How do you hold on to a sheet of strands where exposed aromatic and aliphatic side chains lie beside polar backbone and acidic loops? That is the problem posed by this site on our target, a bacterial DUF3224 domain-containing protein. Every structure and outcome here is computed, and none comes from an experiment.

The target: MKTRITVPFEITGWDQVPYAEQDEGPQLARAAVKKTFAGELSGTSTAELLLCSADDAHAGYIAQERVTGRLADREGTFVMQHGGIVDGEEQRPFGRIVPGSATGALAGLRGNVVFMHDAQGARLQLDYEFV

Our starting minibinder, 91 residues long: MSEVAKRILELAKKFLEEKGDMNLFYDIQYALAIMNKRYILGVLERFNKKIGDLSNPRIQELLERFGRSKDAETYMEIAYEIVEEIVELNR

Here is the predicted structure of the unmutated complex.
Amino acid sequence: MKTRITVPFEITGWDQVPYAEQDEGPQLARAAVKKTFAGELSGTSTAELLLCSADDAHAGYIAQERVTGRLADREGTFVMQHGGIVDGEEQRPFGRIVPGSATGALAGLRGNVVFMHDAQGARLQLDYEFV
Amino acid sequence: MSEVAKRILELAKKFLEEKGDMNLFYDIQYALAIMNKRYILGVLERFNKKIGDLSNPRIQELLERFGRSKDAETYMEIAYEIVEEIVELNR
């Protein structure tokens, strides 16, 4: 049975460093990011982001993020991979729980993730199941 | 990251550190790091709601112009003006 939840989160740390700097072309960076989730998913995460910014309208990022926490009364860890591409006015976010990455009582967790930011705040939409 | 985005981050960081609201700063930083227009609009609206003035017609006009603008150079300059105006209200 698939379940959809929306979980508020806060970013609690951001350490960004440029890399492979060049005179021409997009700026590349990596970032170590920490989050706290408070809701139906509760816990913390650490993420490694790779950022590419060509200009204000053309950019992309990818992230690998491990959550340590509790979901549906099950404790454990799991890994999400997510990202997004900005091409002018088009924005194409994507994300998924890496199959087989869940540990502990979360074993068998699968799903899709969408990170959202708006006037209501920062939230994670998680569509998940246990297989 | 563009020069305008860096200026936004510098201004927002200085101000939000003084206010003790680093979580809001990190949300602004995230939106600008990924250059997502919808996310940028959302965090600017939240910045105005939390610290600015929802009845301020200049900020509301700027938010509307940000949303309508299709040119990134233009809406990023507007984003800077929004942050600057909110900071000015709290001087």

Each variant builds on the baseline, our best design so far. Substitutions are always in the binder, and the partners they touch are the target's.

## Positions 27, 38 and 47

We change aspartate 27 to glutamate in helix 2, and arginine 38 to asparagine and phenylalanine 47 to leucine in helix 3. The aspartate grazes Ile11, His117 and Ala122, the arginine grazes Gln91 and His117, and the phenylalanine has no lasting partner.

Together these are predicted to benefit binding greatly, and all three enter the baseline. The asparagine hydrogen-bonds to Gln91, while the other two contact little or nothing. That bond may help, but we cannot apportion the credit.

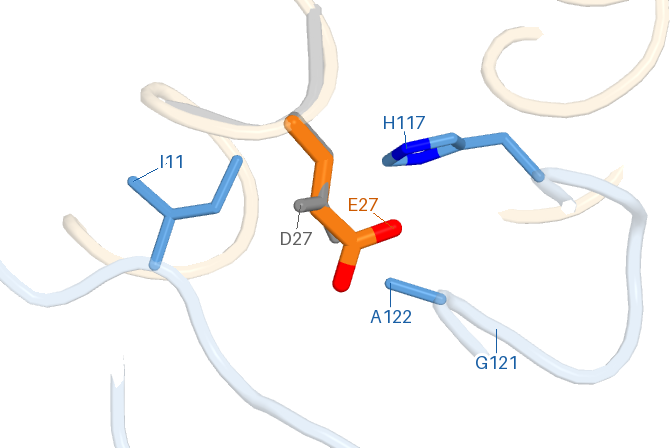
Aspartate 27 (gray) to glutamate (orange), with target Ile11, His117, Gly121 and Ala122 (blue). These views use one predicted model apiece and draw its polar contacts as dashes; only those that persist from model to model count as bonds in the text.

## Positions 2, 26 and 46

Now take serine 2 to lysine, tyrosine 26 to serine and arginine 46 to tyrosine. The original serine bonds to Asp56, the tyrosine covers Ile11 through Trp14, and the arginine meets Ala119 through Gly121.

The predicted effect on binding is strongly negative. The binder shifts, the lysine finds no partner, and positions 26 and 46 keep only Ile11 and Ala119, respectively. Lost aromatic coverage plausibly contributes.

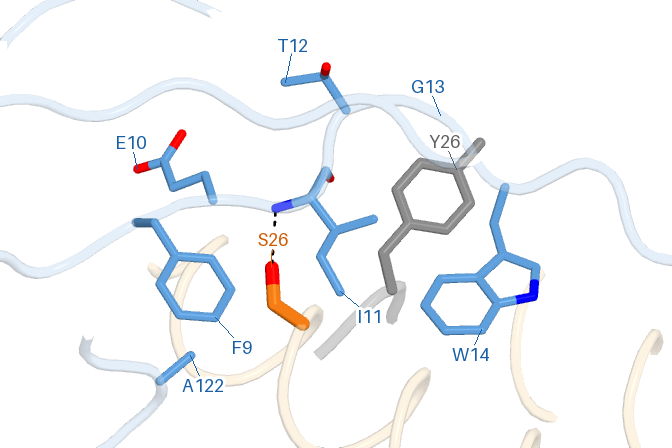
Tyrosine 26 to serine, with target Ile11 through Trp14.

## Positions 34, 45 and 46

The binder is altered by isoleucine 34 to tyrosine, glutamate 45 to lysine and arginine 46 to threonine. The isoleucine rests against Tyr61, the others against the Ala119 loop.

Its modelled grip loosens sharply. No reliable placement emerges, so we have no contacts to explain why.

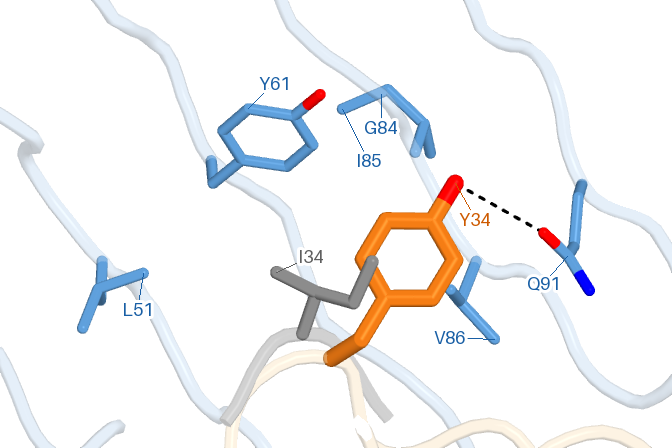
Isoleucine 34 to tyrosine, with target Leu51, Tyr61 and Val86.

## Positions 35, 39 and 42

Consider methionine 35 to tyrosine, tyrosine 39 to glutamine and glycine 42 to valine. The methionine touches Asp56 and Ala59, the original tyrosine meets His117 and bonds to Phe115's backbone, and the glycine skims His117 through Ala119.

These are expected to be very detrimental to binding. The Ala59 contact and Phe115 bond disappear, and the valine presses on Asp118, perhaps crowding that loop.

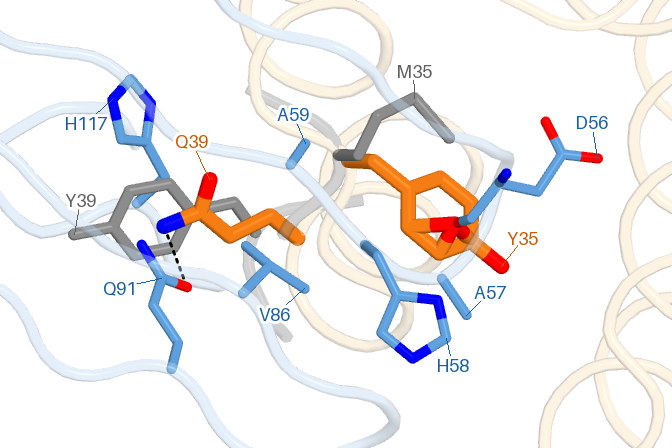
Methionine 35 to tyrosine and tyrosine 39 to glutamine, with target Asp56, Ala59 and His117.

## Positions 37, 38 and 45

Along helix 3, we try lysine 37 to asparagine, asparagine 38 to phenylalanine and glutamate 45 to tyrosine. Beforehand, the first brushes Gln91, the second bonds to it, and the third touches Ala119.

The computed effect is strongly negative. Without a trustworthy model of the complex, the cause stays open.

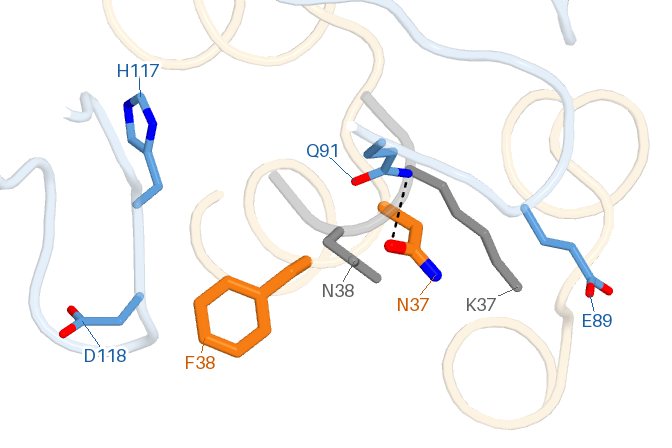
Lysine 37 to asparagine and asparagine 38 to phenylalanine, with target Glu89 and Gln91.

## Leucine at 30

Here is a single substitution in helix 2, tyrosine 30 to leucine. The tyrosine sits among Ile11, Trp14 and His117 and hydrogen-bonds to Tyr61.

The predicted grip becomes much looser. Leucine keeps those three neighbours and adds Phe9, but the bond goes and the binder moves. Hydrophobicity alone apparently cannot replace this ring.

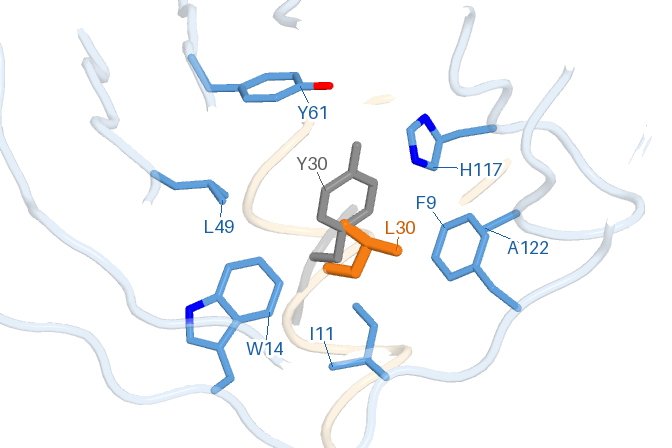
Tyrosine 30 to leucine, with target Ile11, Trp14, Tyr61 and His117.

## Positions 1, 36 and 39

Next come methionine 1 to histidine, asparagine 36 to tyrosine and tyrosine 39 to methionine. Their existing partners are, in turn, Gln27, Gln91, and Phe115 with His117.

The combination is predicted to be roughly neutral for binding, so we keep the baseline. Position 1 retains its backbone bond, the new tyrosine adds Val86 and Pro93, and position 39 loses Phe115. Gains and losses may cancel.

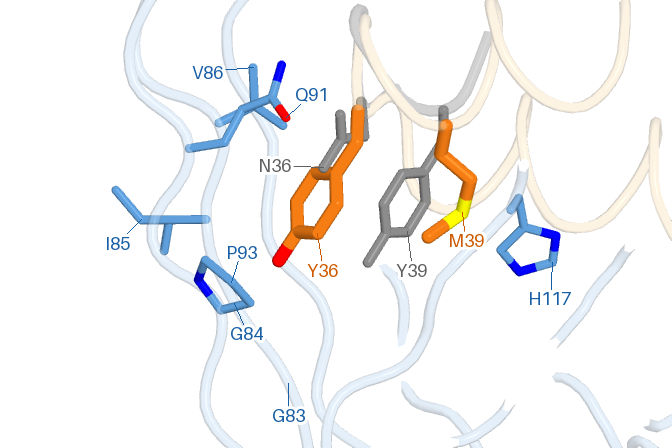
Asparagine 36 to tyrosine and tyrosine 39 to methionine, with target Val86, Gln91, Pro93 and His117.

## Leucine at 37

What about lysine 37 to leucine? This lysine, early in helix 3, only brushes Gln91.

The modelled effect is strongly negative. Leucine lies against Gln91 and bonds to it through the backbone, but binder Tyr30 leaves target Tyr61 and His117 for target Lys35. A local gain seems to disturb the wider interface.

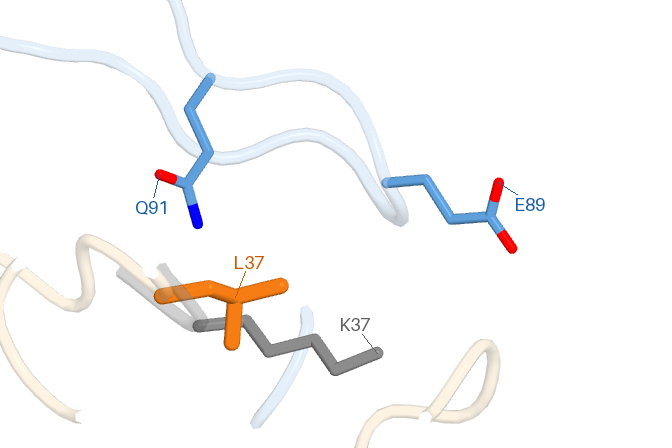
Lysine 37 to leucine, with target Glu89 and Gln91.

## Positions 2, 34 and 38

We change serine 2 to methionine, isoleucine 34 to arginine and asparagine 38 to leucine. The originals meet Asp56, Tyr61 and Gln91, respectively.

The computed grip weakens greatly, and the binder finds no dependable position. Burying a charge while removing two polar side chains could be responsible.

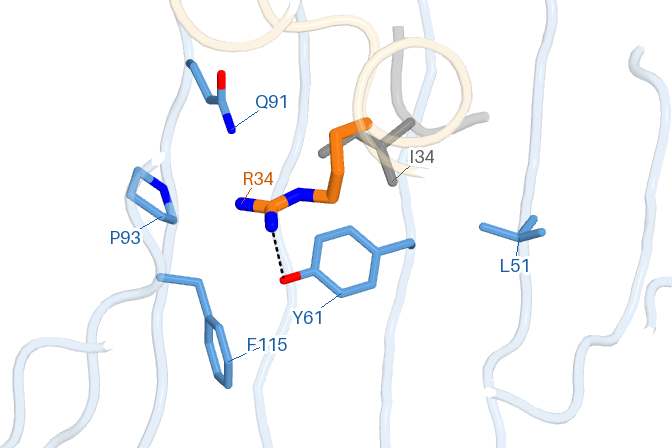
Isoleucine 34 to arginine, with target Leu51, Tyr61 and Gln91.

## Valine at 27

Now we take glutamate 27 to valine. The glutamate makes only glancing contact with Ile11, Gly121 and Ala122.

This is predicted to be highly detrimental to binding. Valine skims Glu10 and Ile11, the binder shifts, and helix 2 loses bonds to Glu10 and Tyr61. Valine's branching suits helices poorly, which may matter here.

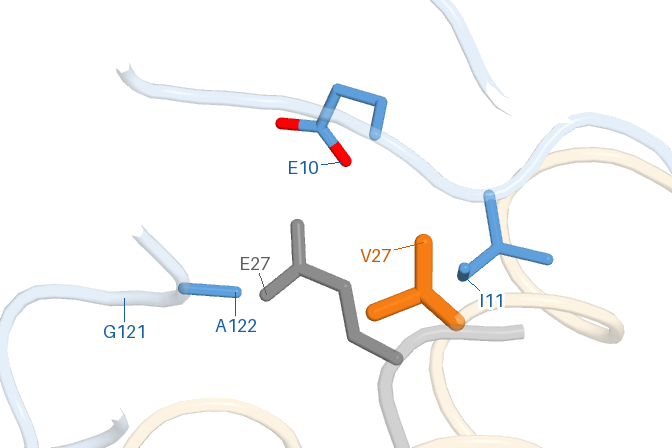
Glutamate 27 to valine, with target Glu10, Ile11, Gly121 and Ala122.

## Phenylalanine at 30

Changing tyrosine 30 to phenylalanine removes just the hydroxyl that bonds to Tyr61.

The predicted effect is negative, though milder than with leucine. The ring keeps its neighbours and also rests against Leu49 and Tyr61. We can infer that both ring and hydroxyl contribute.

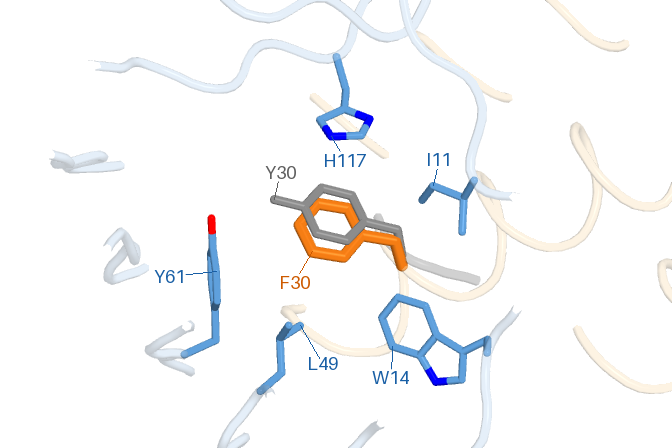
Tyrosine 30 to phenylalanine, with target Trp14, Leu49 and Tyr61.

## Valine at 74

In helix 5, we change threonine 74 to valine. The threonine has no persistent contact with the target.

The modelled grip tightens, and valine joins the baseline. It has no steady partner either, so contacts do not explain the gain.

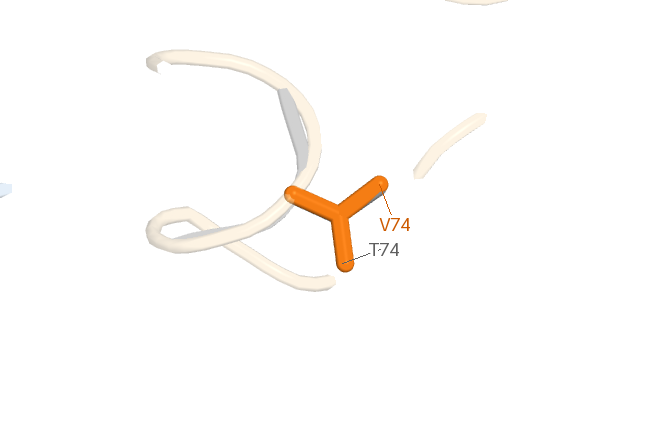
Threonine 74 to valine, with no target residue close enough to draw.

## Positions 27, 30 and 45

This variant combines glutamate 27 to isoleucine, tyrosine 30 to aspartate and glutamate 45 to lysine. The glutamates lie by Ile11 and Ala119, respectively, and the tyrosine meets Ile11, Trp14, Tyr61 and His117.

Binding is expected to suffer badly. Neither isoleucine nor lysine holds a contact, and aspartate keeps only Ile11 and Trp14, probably poor company for a charge.

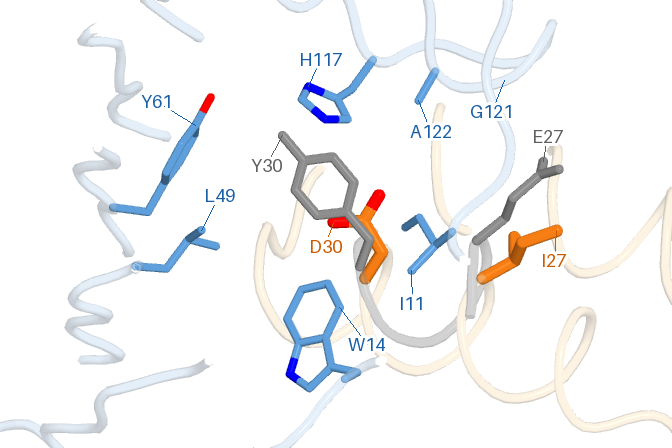
Tyrosine 30 to aspartate and glutamate 27 to isoleucine, with target Ile11, Trp14 and Tyr61.

## Glutamine at 2

Near the binder's amino terminus, we change serine 2 to glutamine. The serine hydrogen-bonds to Asp56.

The computed effect is strongly negative. Glutamine bonds to Ser53 instead, while binder Lys70 loses its salt bridge to Glu89 and binder Met76 leaves Asp56. The longer side chain may unsettle this corner.

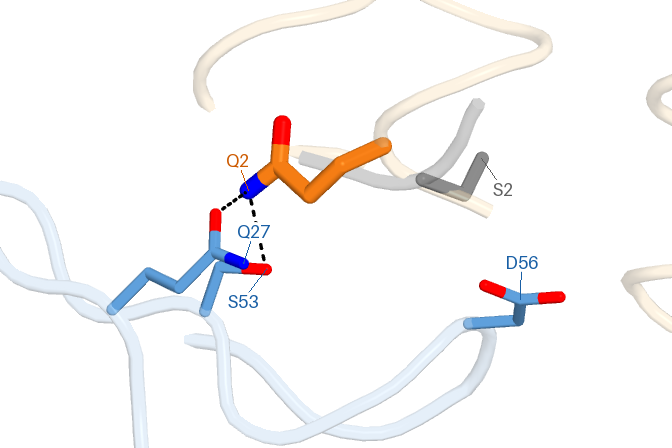
Serine 2 to glutamine, with target Gln27, Ser53 and Asp56.

## Positions 35, 45 and 49

We try methionine 35 to leucine, glutamate 45 to tyrosine and lysine 49 to arginine. The methionine touches Asp56 and Ala59, the glutamate touches Ala119, and the lysine bonds to Gln120.

The predicted grip loosens. Leucine keeps both partners, tyrosine has none, and arginine bonds to Ala119's backbone. Binder Tyr30 also loses Tyr61 and His117, a possible source of the cost.

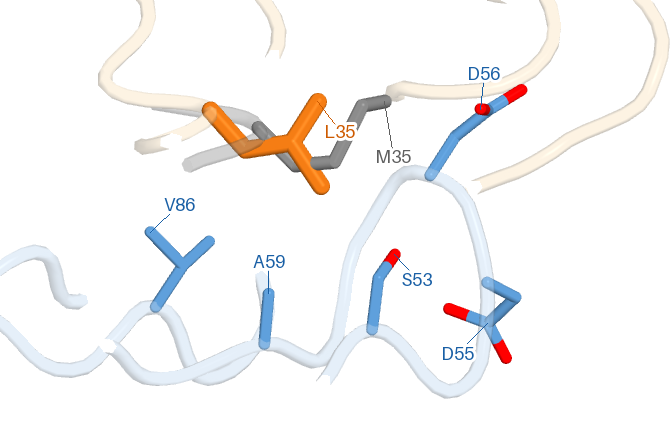
Methionine 35 to leucine, with target Asp56 and Ala59.

## Serine at 42

Glycine 42 to serine adds a small side chain where helix 3 skims His117, Asp118 and Ala119.

It is predicted to be very detrimental to binding. Serine meets Ala119, while contacts with Glu10 and Tyr61 are lost elsewhere. As with valine earlier, there may be too little room.

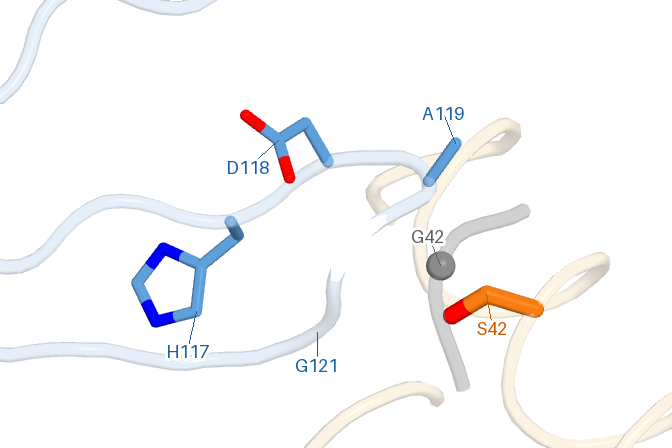
Glycine 42 to serine, with target His117, Asp118 and Ala119.

## Positions 23, 26 and 34

Along helix 2, we change asparagine 23 to isoleucine, tyrosine 26 to aspartate and isoleucine 34 to phenylalanine. Their present partners are Glu10, Ile11 through Trp14, and Tyr61, respectively.

The modelled effect is strongly negative. No convincing arrangement emerges, so we cannot single out a cause.

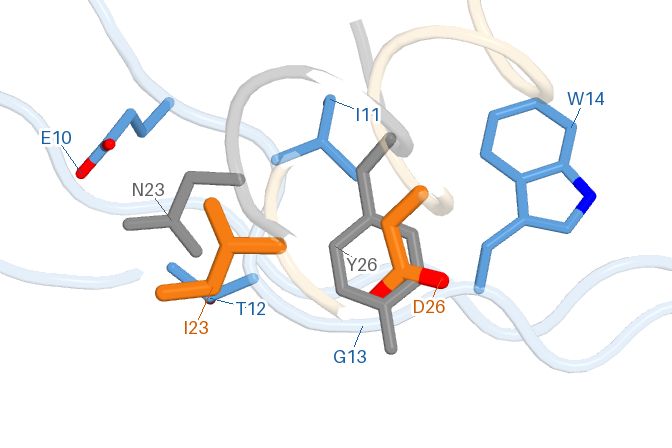
Tyrosine 26 to aspartate and asparagine 23 to isoleucine, with target Glu10 through Trp14.

## Tryptophan at 39

Suppose we change tyrosine 39 to tryptophan. The tyrosine leans on His117 and bonds to Phe115's backbone.

The computed grip stays about the same, and we retain tyrosine. Tryptophan lies against both partners, so extra packing may offset the missing bond. Binder Tyr30 loses its Tyr61 bond too, suggesting that bond is not always essential.

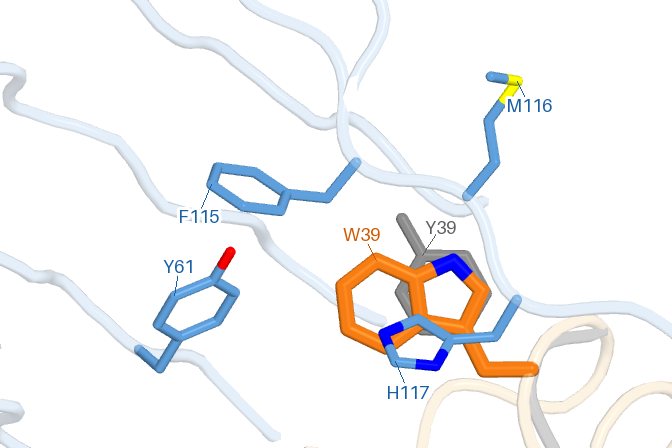
Tyrosine 39 to tryptophan, with target Phe115 and His117.

## Histidine at 46

In helix 3, we change arginine 46 to histidine. The arginine lies against Ala119 and Gly121 and bonds to Gln120's backbone.

This is predicted to benefit binding, and we carry it forward. Histidine keeps the packing without the bond. Binder Asn23, Asn36 and Val43 gain contacts with Thr12, Gln91 and His117, respectively, though binder Lys70 loses its salt bridge. A compact ring may let the helix settle better.

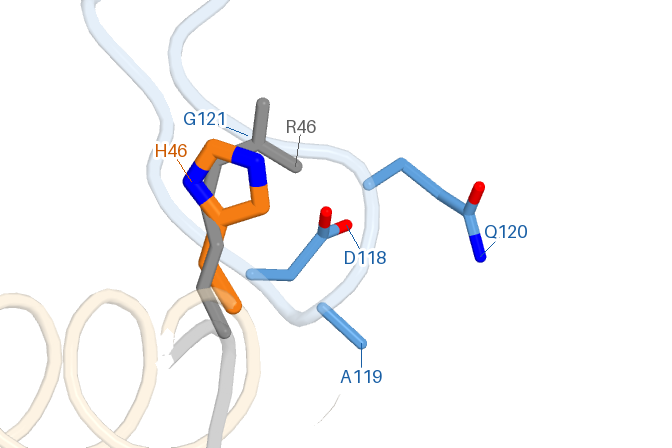
Arginine 46 to histidine, with target Ala119, Gln120 and Gly121.

## What the predictions favor

Our best design overall: MSEVAKRILELAKKFLEEKGDMNLFYEIQYALAIMNKNYILGVLEHLNKKIGDLSNPRIQELLERFGRSKDAEVYMEIAYEIVEEIVELNR

It carries Glu27, Asn38, His46, Leu47 and Val74, and is predicted to bind far better than the start, with a confidently modelled interface.

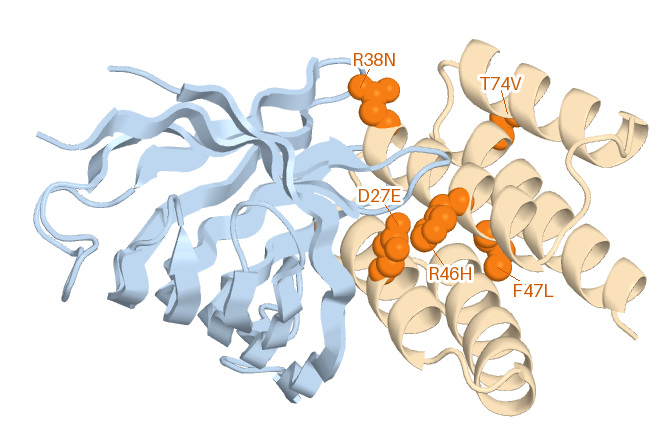
The final complex, with the target pale blue, the binder pale orange and substituted side chains as orange spheres.

So what does this target want? On binder helix 2, the predictions favor aromatic rings: Tyr26 across target Ile11 through Trp14 and, on firmer evidence, Tyr30 reaching target Tyr61. Beside them, binder Ala33, Ile34 and Met35 supply nonpolar packing, and glutamate is preferred to valine at 27.

Around that core, they favor short polar residues, with binder Ser2 at target Asp56 and binder Asn38 at target Gln91. Facing target His117 and its adjoining loop, they favor tyrosine or tryptophan at 39, glycine at 42 and histidine at 46. Away from the interface, they prefer valine at 74.

They discourage removing the ring at 30, lengthening residue 2, placing leucine at 37 or adding bulk at 42. Large or charged replacements at 34 also look risky, although we have seen those only alongside other substitutions.